# Fitting a minibinder to a DUF4351 protein

The starting design is a 69-residue minibinder that lays two helices against a helical surface of its target, a bacterial DUF4351 domain-containing protein.

Target sequence: MPYLSTIERMAIKRGFEKGRSEGRSEGRSEGQALGQAELLARILRRRFGELPAWAERRLAQATSVQLEGWTDRVLDAATLEAVFD

Starting design: DDDDEEAEAEIERLEGILRATASMAAVLLRRRRRMSPSQPRARRLKRFIFGELPEIASELRAELREAAQ

Co-folded model of the target and the binder:
Amino acid sequence: MPYLSTIERMAIKRGFEKGRSEGRSEGRSEGQALGQAELLARILRRRFGELPAWAERRLAQATSVQLEGWTDRVLDAATLEAVFD
Amino acid sequence: DDDDEEAEAEIERLEGILRATASMAAVLLRRRRRMSPSQPRARRLKRFIFGELPEIASELRAELREAAQ
């Protein structure tokens, strides 16, 4: 994969293995969702500018499933609202 | 001298975002494989995975270097 760094490849592998690992799935899921939410916030700011408070609240409370769905929409969305429905 | 707790929390936050970047790239690469390469969505996805996401990762690494100082 030409654009993935060593650290990104390691993070993918570790995230996958940890997700399969039993013990701490709940705590790990919350940490992953927070990172995903902040990543999506950075993507949205690059595309639409500063986010209104309602969008920031949606991202702060989002589950990983919601974040994945919104990420799918962001690549094709013409407006910020279209990302969130 | 400085309160390292604040720096460590910031580093941990930034590392979490960087891990999310790598995970997103992996997911999107798998989805792109199921698309025709000529589709406009496949081209937008390629630019995102190989252009925008690496730029975000580069910015995060710079922020991590600042937080570690």
């Amino acid at each position: 994969m030409p654009y993935l760094s060593t650290i990104e490849r390691m993070a993918i592998k570790r995230g996958f293995e940890k997700g399969r690992s039993e013990g701490r799935s709940e705590g790990r899921s919350e940490g992953q969702a927070l990172g995903q939410a902040e990543l999506l916030a950075r993507i949205l700011r690059r595309r639409f500018g500063e986010l209104p408070a309602w969008a920031e609240r949606r991202l702060a409370q989002a589950t990983s499933v919601q974040l994945e769905g919104w990420t799918d929409r962001v690549l094709d969305a013409a407006t910020l609202e279209a990302v969130f429905d | 001298d400085d309160d390292d707790e604040e720096a460590e929390a910031e580093i941990e936050r930034l590392e979490g975002i960087l891990r999310a970047t790598a995970s997103m790239a992996a997911v999107l690469l798998r989805r792109r494989r199921r698309m025709s390469p000529s589709q406009p969505r496949a081209r937008r996805l390629k630019r995102f995975i190989f252009g925008e996401l690496p730029e975000i990762a580069s910015e995060l690494r710079a922020e991590l270097r600042e937080a570690a100082q």

Binder Ile17, Ala20, Met24, Leu45, Phe48 and Ile56 cover a hydrophobic patch formed by target Leu39, Ile43 and Leu75. Alongside it, binder glutamates pair with target Arg42, Arg46 and Arg47, and binder arginines with target Glu38, Asp72 and Asp76.

All structures and binding effects here are computed predictions, not measurements. Each variant changes the binder and is compared with the reference, the best design so far.

## 1. p.Ile17His/p.Arg31Tyr/p.Arg61Leu

Q: Binder Ile17 rests on target Glu38 and Leu39, Arg31 pairs with target Asp72, and Arg61 grazes target Ile7. Should I expect these changes to boost binding?

A: No, expect a steep decline. No reliable pose emerges. Losing hydrophobic packing at position 17 may contribute, but no change is isolated.

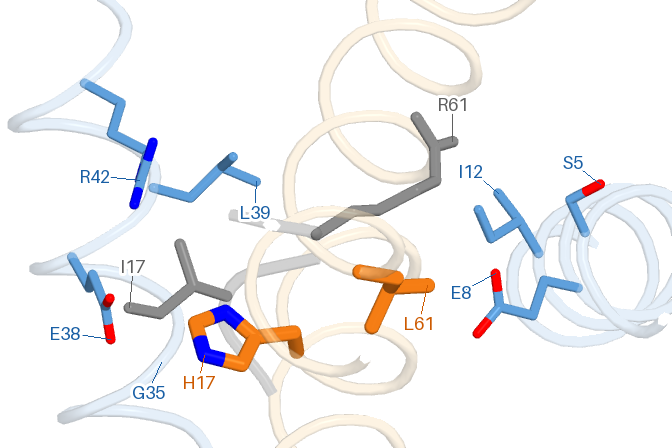
Changes p.Ile17His/p.Arg61Leu, with old side chains gray, new ones orange, and target residues including Glu8, Glu38 and Leu39 blue. The close-ups each come from a single predicted structure, whose polar contacts are dashed; a bond that most other predictions lack is treated as absent in the text.

## 2. p.Arg61Glu

Q: Binder Arg61, in helix 2, only brushes target Ile7. Does reversing its charge damage binding?

A: It doesn't; predicted binding is stable. The pose shifts and Glu61 hydrogen-bonds to target Thr6, a contact outside the main site that seems to add little. The reference stands.

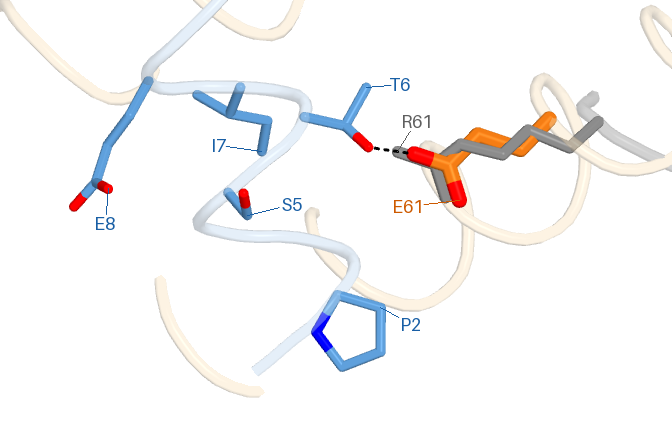
Change p.Arg61Glu with target Thr6, Ile7 and Glu8.

## 3. p.Ile17Met/p.Ala22Gly/p.Ile56Phe

Q: Binder Ile17 contacts target Glu38 and Leu39, Ala22 grazes target Ala11, and Ile56 lies against target Leu39 and Arg46. Does this variant gain or lose affinity?

A: It loses much of its predicted affinity. Met17 keeps only target Glu38, Gly22 has no stable partner, and Phe56 meets target Leu39 and Arg42. Reshaping both isoleucines may spoil the fit, and glycine may loosen helix 1.

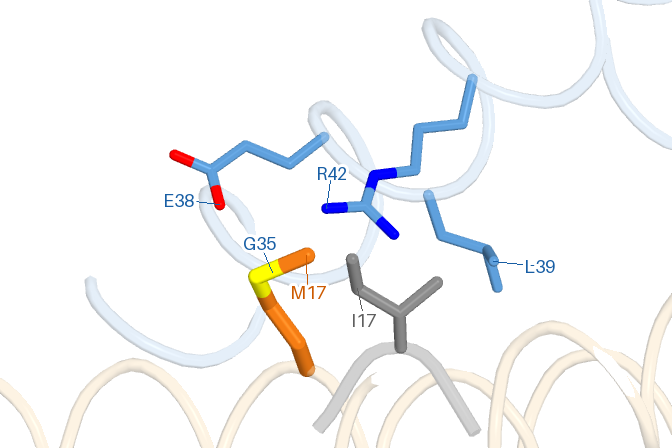
Change p.Ile17Met with target Glu38, Leu39 and Arg42.

## 4. p.Arg13Asn/p.Ala20Arg

Q: Binder Arg13 pairs with target Glu38 near target Arg42, and Ala20 sits on target Gln36 and Leu39. Would this variant bind less well?

A: No, it is predicted to bind about as well, and is not kept. Asn13 touches target Ile12, while Arg20 lies along target Gly35 and Gln36 and hydrogen-bonds to the backbone of target Gln32. These contacts may offset the lost salt bridge.

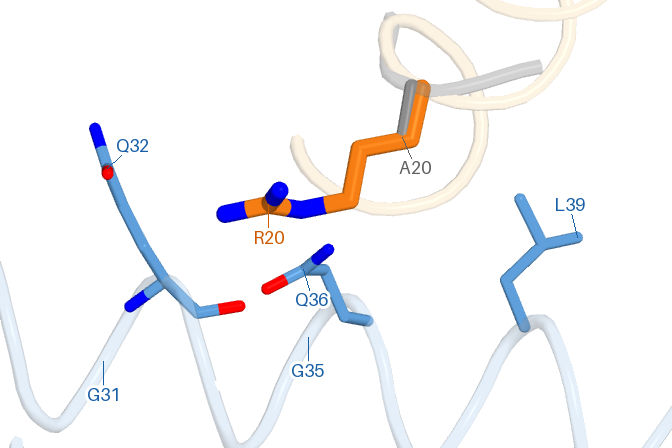
Change p.Ala20Arg with target Gln32, Gly35 and Gln36, the old binder overlaid on the new pose.

## 5. p.Leu60Val/p.Glu63Gln

Q: Binder Leu60 leans on target Arg42, with which binder Glu63 forms a salt bridge. How does this variant fare?

A: About equally in the prediction, so the reference stays. Val60 still reaches target Arg42 and Gln63 hydrogen-bonds to it, probably preserving enough of the interaction.

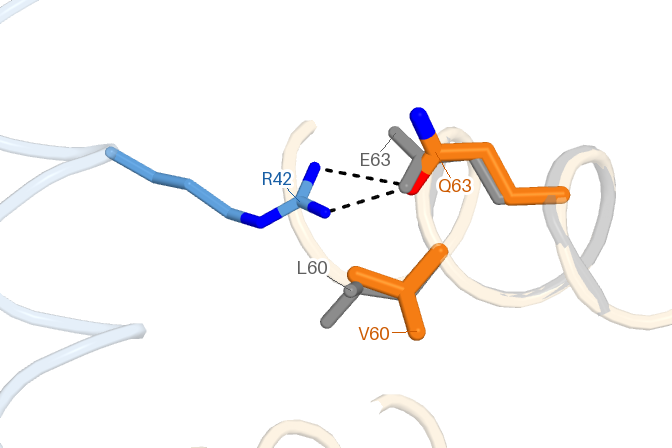
Changes p.Leu60Val/p.Glu63Gln with target Arg42, the old binder overlaid on the new pose.

## 6. p.Ile17Arg/p.Phe50Lys/p.Arg61Tyr

Q: Binder Ile17 covers target Glu38 and Leu39, Phe50 has no lasting target contact, and Arg61 skims target Ile7. Should I expect a boost in binding?

A: No, expect a large decline. The binder cannot be placed with confidence. A charge against hydrophobic target Leu39 is a plausible cause, though the other changes may contribute.

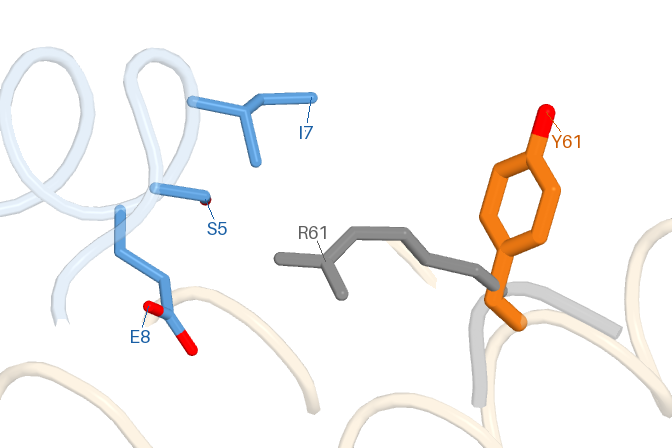
Change p.Arg61Tyr with target Ser5, Ile7 and Glu8, the variant overlaid on the earlier pose.

## 7. p.Arg13Met/p.Leu29Phe/p.Ile56Leu

Q: Binder Arg13 pairs with target Glu38, Leu29 lacks a stable target partner, and Ile56 contacts target Leu39 and Arg46. Do these changes damage binding?

A: They do; predicted binding suffers. Met13 grazes target Gly31 and Leu34, Phe29 stays unengaged, and Leu56 meets target Arg42 and Arg46. Binder positions 17, 20 and 56 all leave target Leu39, which likely outweighs new contacts with target Gln32 and Gln36.

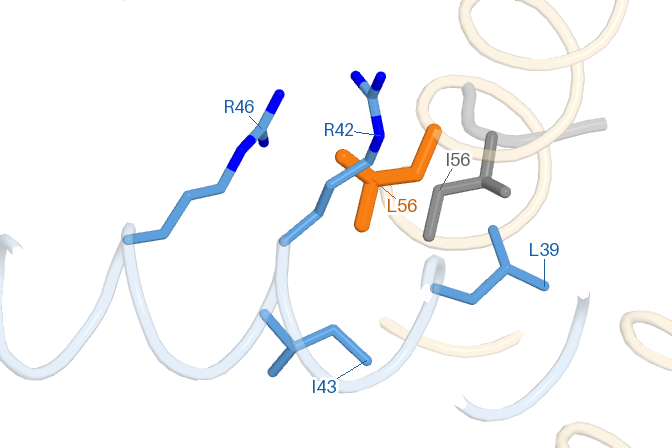
Change p.Ile56Leu with target Leu39, Arg42 and Arg46, the old binder overlaid on the new pose.

## 8. p.Arg47Ala

Q: The binder's own Arg47, in helix 2, makes no consistent target contact. Does trimming it gain or lose affinity?

A: Neither; predicted affinity is conserved, and the reference stands. Ala47 is equally unengaged, so the long side chain seems dispensable, although binder Arg41 stops packing against target Asp76.

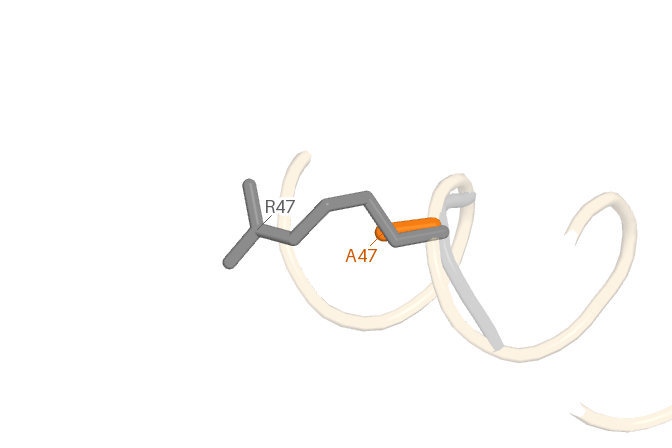
Change p.Arg47Ala, the old binder overlaid on the new pose, with no target residue near enough to draw.

## 9. p.Glu55Met

Q: Binder Glu55 forms a salt bridge with target Arg46. Would methionine here bind less well?

A: No, about as well by prediction, and it is not kept. Met55 only brushes target Arg46, whose other acidic partner, binder Glu59, may suffice.

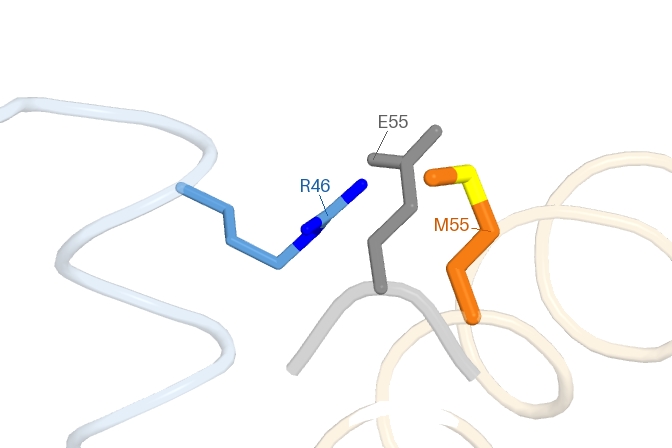
Change p.Glu55Met with target Arg46.

## 10. p.Arg44Asn

Q: Binder Arg44 pairs with target Asp76 and hydrogen-bonds to the backbone of target Leu75. How does this variant fare?

A: It is predicted to fare about equally, leaving the reference in place. The shorter Asn44 loses both bonds and just grazes target Leu75, suggesting that they contribute little.

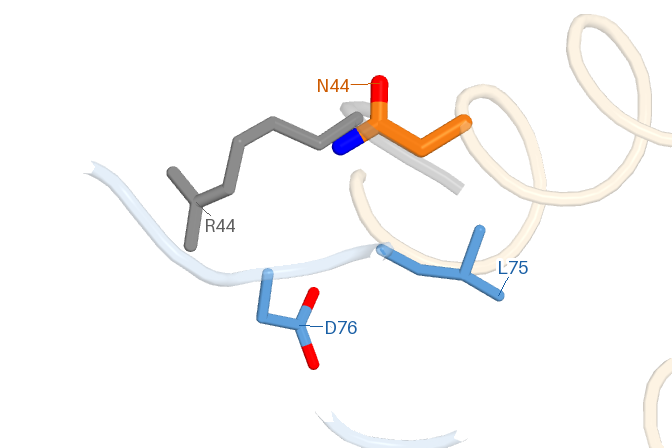
Change p.Arg44Asn with target Leu75 and Asp76.

## 11. p.Leu53Ile/p.Ile56Val

Q: Binder Leu53 skims target Leu39, while Ile56 rests on target Leu39 and Arg46. Should I expect these changes to boost binding?

A: No, expect a sharp decline. Ile53 loses contact and Val56 meets target Leu39 and Arg42. Despite gains elsewhere, binder Ala20 leaves target Leu39 and binder Met24 leaves target Ile43. Even similar side chains apparently can disturb how the helices sit.

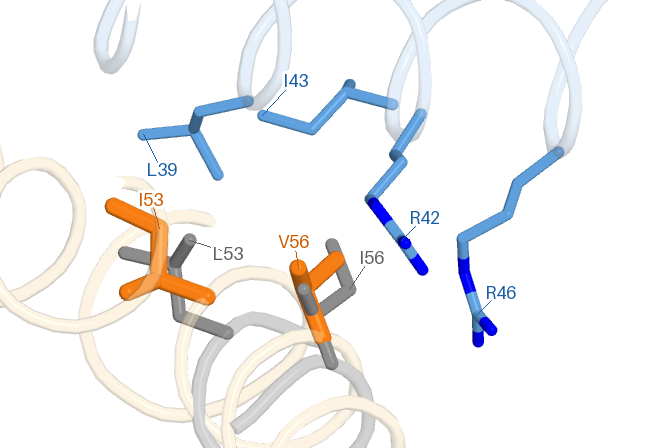
Changes p.Leu53Ile/p.Ile56Val with target Leu39, Arg42, Ile43 and Arg46.

## 12. p.Thr21Val/p.Leu45Ile

Q: Binder Thr21, in helix 1, grazes target Leu39, and Leu45, in helix 2, lies against target Leu75. Do these changes damage binding?

A: They don't; predicted binding improves, and this becomes the reference. Val21 settles against target Leu39, while Ile45 only brushes target Leu75. Replacing threonine's hydroxyl with a methyl plausibly suits the hydrophobic patch, though neither change is tested alone.

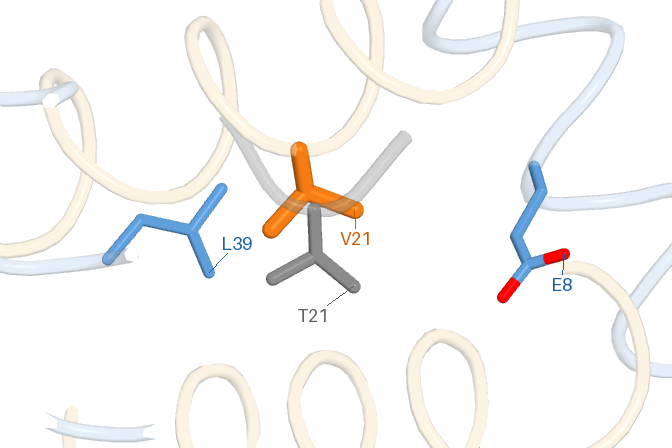
Change p.Thr21Val with target Glu8 and Leu39.

## 13. p.Gly16Ala/p.Ala20Val/p.Glu63Gln

Q: Binder Gly16 skims target Gly35, Ala20 contacts target Gly35, Gln36 and Leu39, and Glu63 pairs with target Arg42. Does this variant gain or lose affinity?

A: It loses predicted affinity. Ala16 grazes target Gly31 and Gly35, Val20 keeps the same partners, and Gln63 hydrogen-bonds to target Arg42. The contacts offer no clear explanation, since variants 4 and 5 tolerate a larger residue 20 and Gln63, respectively.

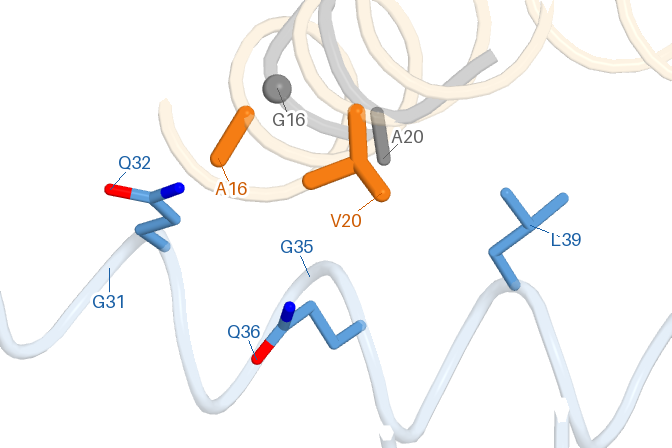
Changes p.Gly16Ala/p.Ala20Val with target Gly31, Gly35, Gln36 and Leu39.

## 14. p.Glu52Gln/p.Glu63Arg

Q: Binder Glu52 and Glu63 form salt bridges with target Arg47 and Arg42, respectively. Would this variant bind less well?

A: Yes, weaker binding is predicted. Gln52 merely brushes target Ile43 and Arg46, and Arg63 puts a positive charge beside target Arg42, which also loses contact with binder Leu60. Poorer charge matching is the likely cost.

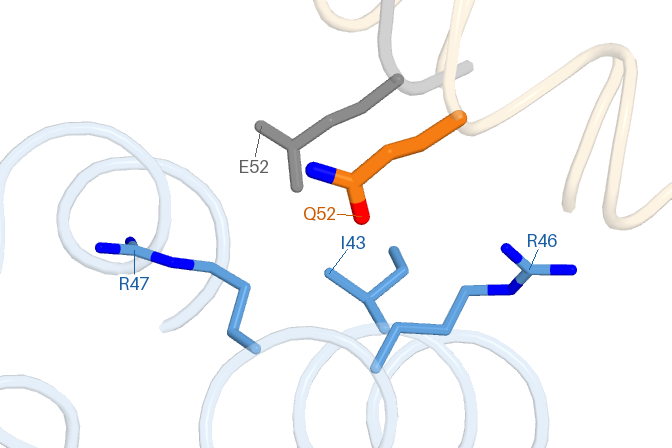
Change p.Glu52Gln with target Ile43, Arg46 and Arg47.

## 15. p.Glu52Met/p.Ala57Ser

Q: Binder Glu52 pairs with target Arg47, while Ala57 has no regular target partner. How does this variant fare?

A: Far worse in the prediction, with no dependable pose. Methionine cannot form the salt bridge and serine favors helices less than alanine does, so either may be responsible.

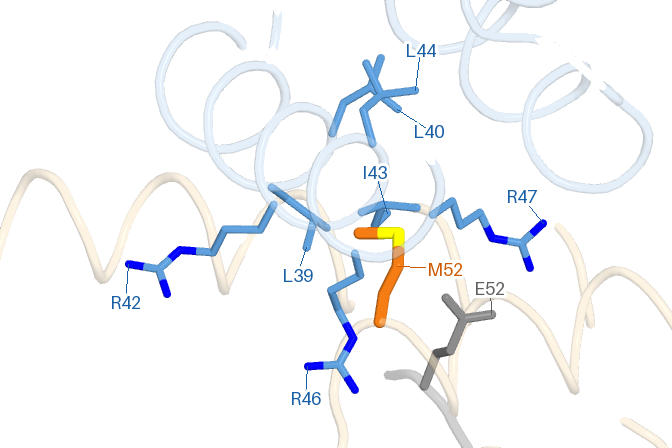
Change p.Glu52Met with target Ile43, Arg46 and Arg47, the variant overlaid on the earlier pose.

## 16. p.Asp1Ser/p.Glu15Gln/p.Leu28Phe

Q: Binder Asp1 and Glu15 make no lasting target contact, and Leu28, in helix 1, touches target Leu75. Should I expect a boost in binding?

A: Yes, a boost is predicted, and this becomes the reference. Phe28 spans target Thr71 and Leu75, binder Glu52 gains a salt bridge with target Arg46, and Ser1 and Gln15 remain unengaged. The broader ring may cover the patch better, though removing two negative charges could also matter.

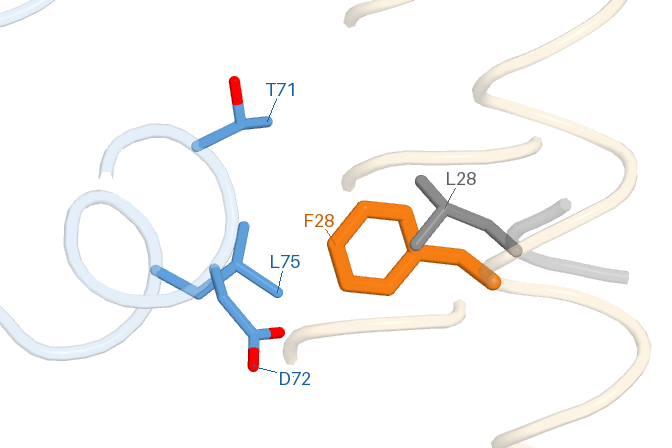
Change p.Leu28Phe with target Thr71, Asp72 and Leu75.

## 17. p.Arg61Glu

Q: In the current reference, binder Arg61 pairs with target Glu8. Does reversing its charge damage binding here?

A: It doesn't; predicted binding is stable, and the reference stands. Glu61 finds no consistent partner, again suggesting that this position matters little.

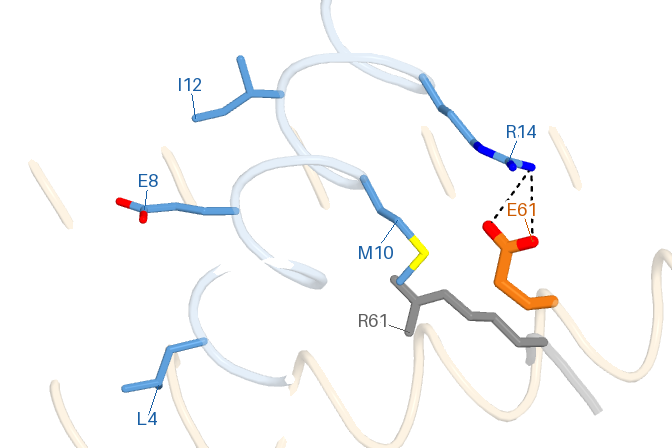
Change p.Arg61Glu with target Glu8, Met10 and Ile12.

## 18. p.Arg31Glu

Q: Binder Arg31, in helix 1, forms a salt bridge with target Asp72. Does this variant gain or lose affinity?

A: It gains predicted affinity and becomes the reference. Glu31 sits near the like-charged target Asp72, so its own contact does not explain the gain. Binder Arg41 pairs with that aspartate in this design and may ease the repulsion.

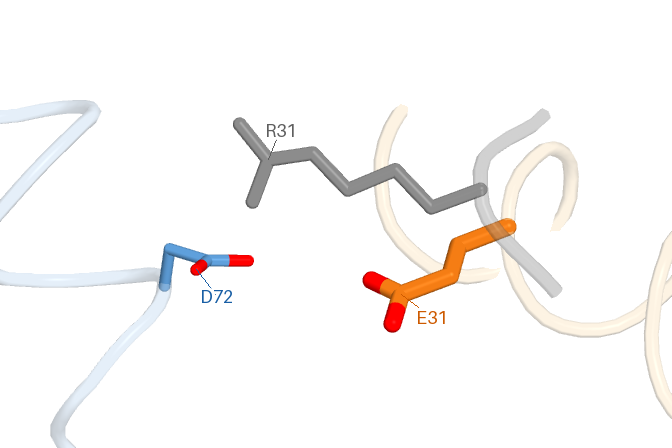
Change p.Arg31Glu with target Asp72.

## 19. p.Gly16Leu/p.Leu53Gln

Q: Binder Gly16 lightly touches target Gly35, and Leu53 grazes target Leu39. Would this variant bind less well?

A: Yes, far less well by prediction, and no trustworthy pose results. Leu16 may crowd the target helix, or polar Gln53 may disrupt hydrophobic packing.

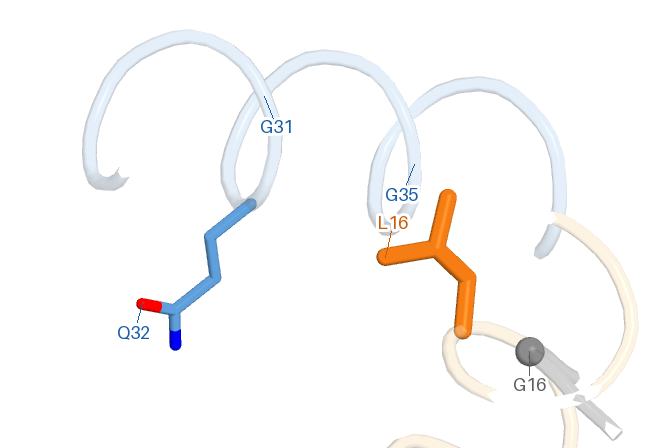
Change p.Gly16Leu with target Gly31, Gln32 and Gly35.

## The resulting design and what the target wants

Variant 18 is the best overall, carrying p.Asp1Ser/p.Glu15Gln/p.Thr21Val/p.Leu28Phe/p.Arg31Glu/p.Leu45Ile. It is predicted to bind far better than the starting design, with a confidently modelled interface.

Final design: SDDDEEAEAEIERLQGILRAVASMAAVFLRERRRMSPSQPRARRIKRFIFGELPEIASELRAELREAAQ

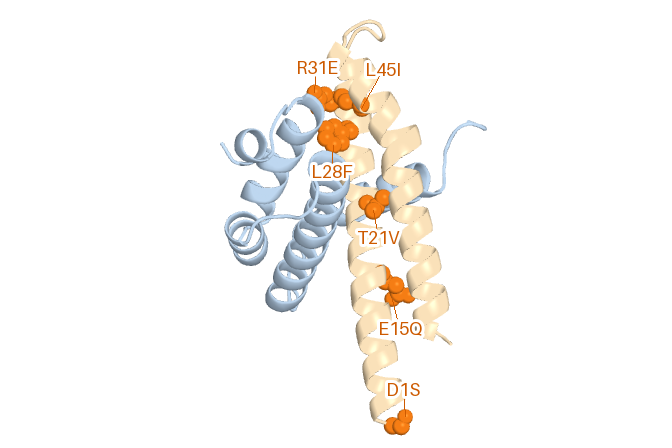
The whole final complex, target pale blue and binder pale orange, with side chains that differ from the start as orange spheres.

The predictions favor close hydrophobic cover of target Leu39, Ile43 and Leu75. Binder Ile17, Ala20, Val21, Met24 and Ile56 surround the first with nonaromatic side chains, while binder Phe28, Ile45 and Phe48 cover the last. Val21 and Phe28 both add packing, though each arrives with other changes.

They also favor acidic residues along helix 2, facing target Arg42, Arg46 and Arg47. Binder Glu52 appears the most important, since both variants replacing it decline. Binder positions 44, 47, 55 and 61 each tolerate the single change tried, and position 31 prefers glutamate to arginine for reasons the contacts leave open.

The predictions discourage replacing binder Ile17, Leu53 or Ile56, even with other hydrophobic residues, as well as enlarging binder Gly16 or placing arginine at binder position 63 beside target Arg42. These cautions all come from combined changes, so each position's share remains an inference.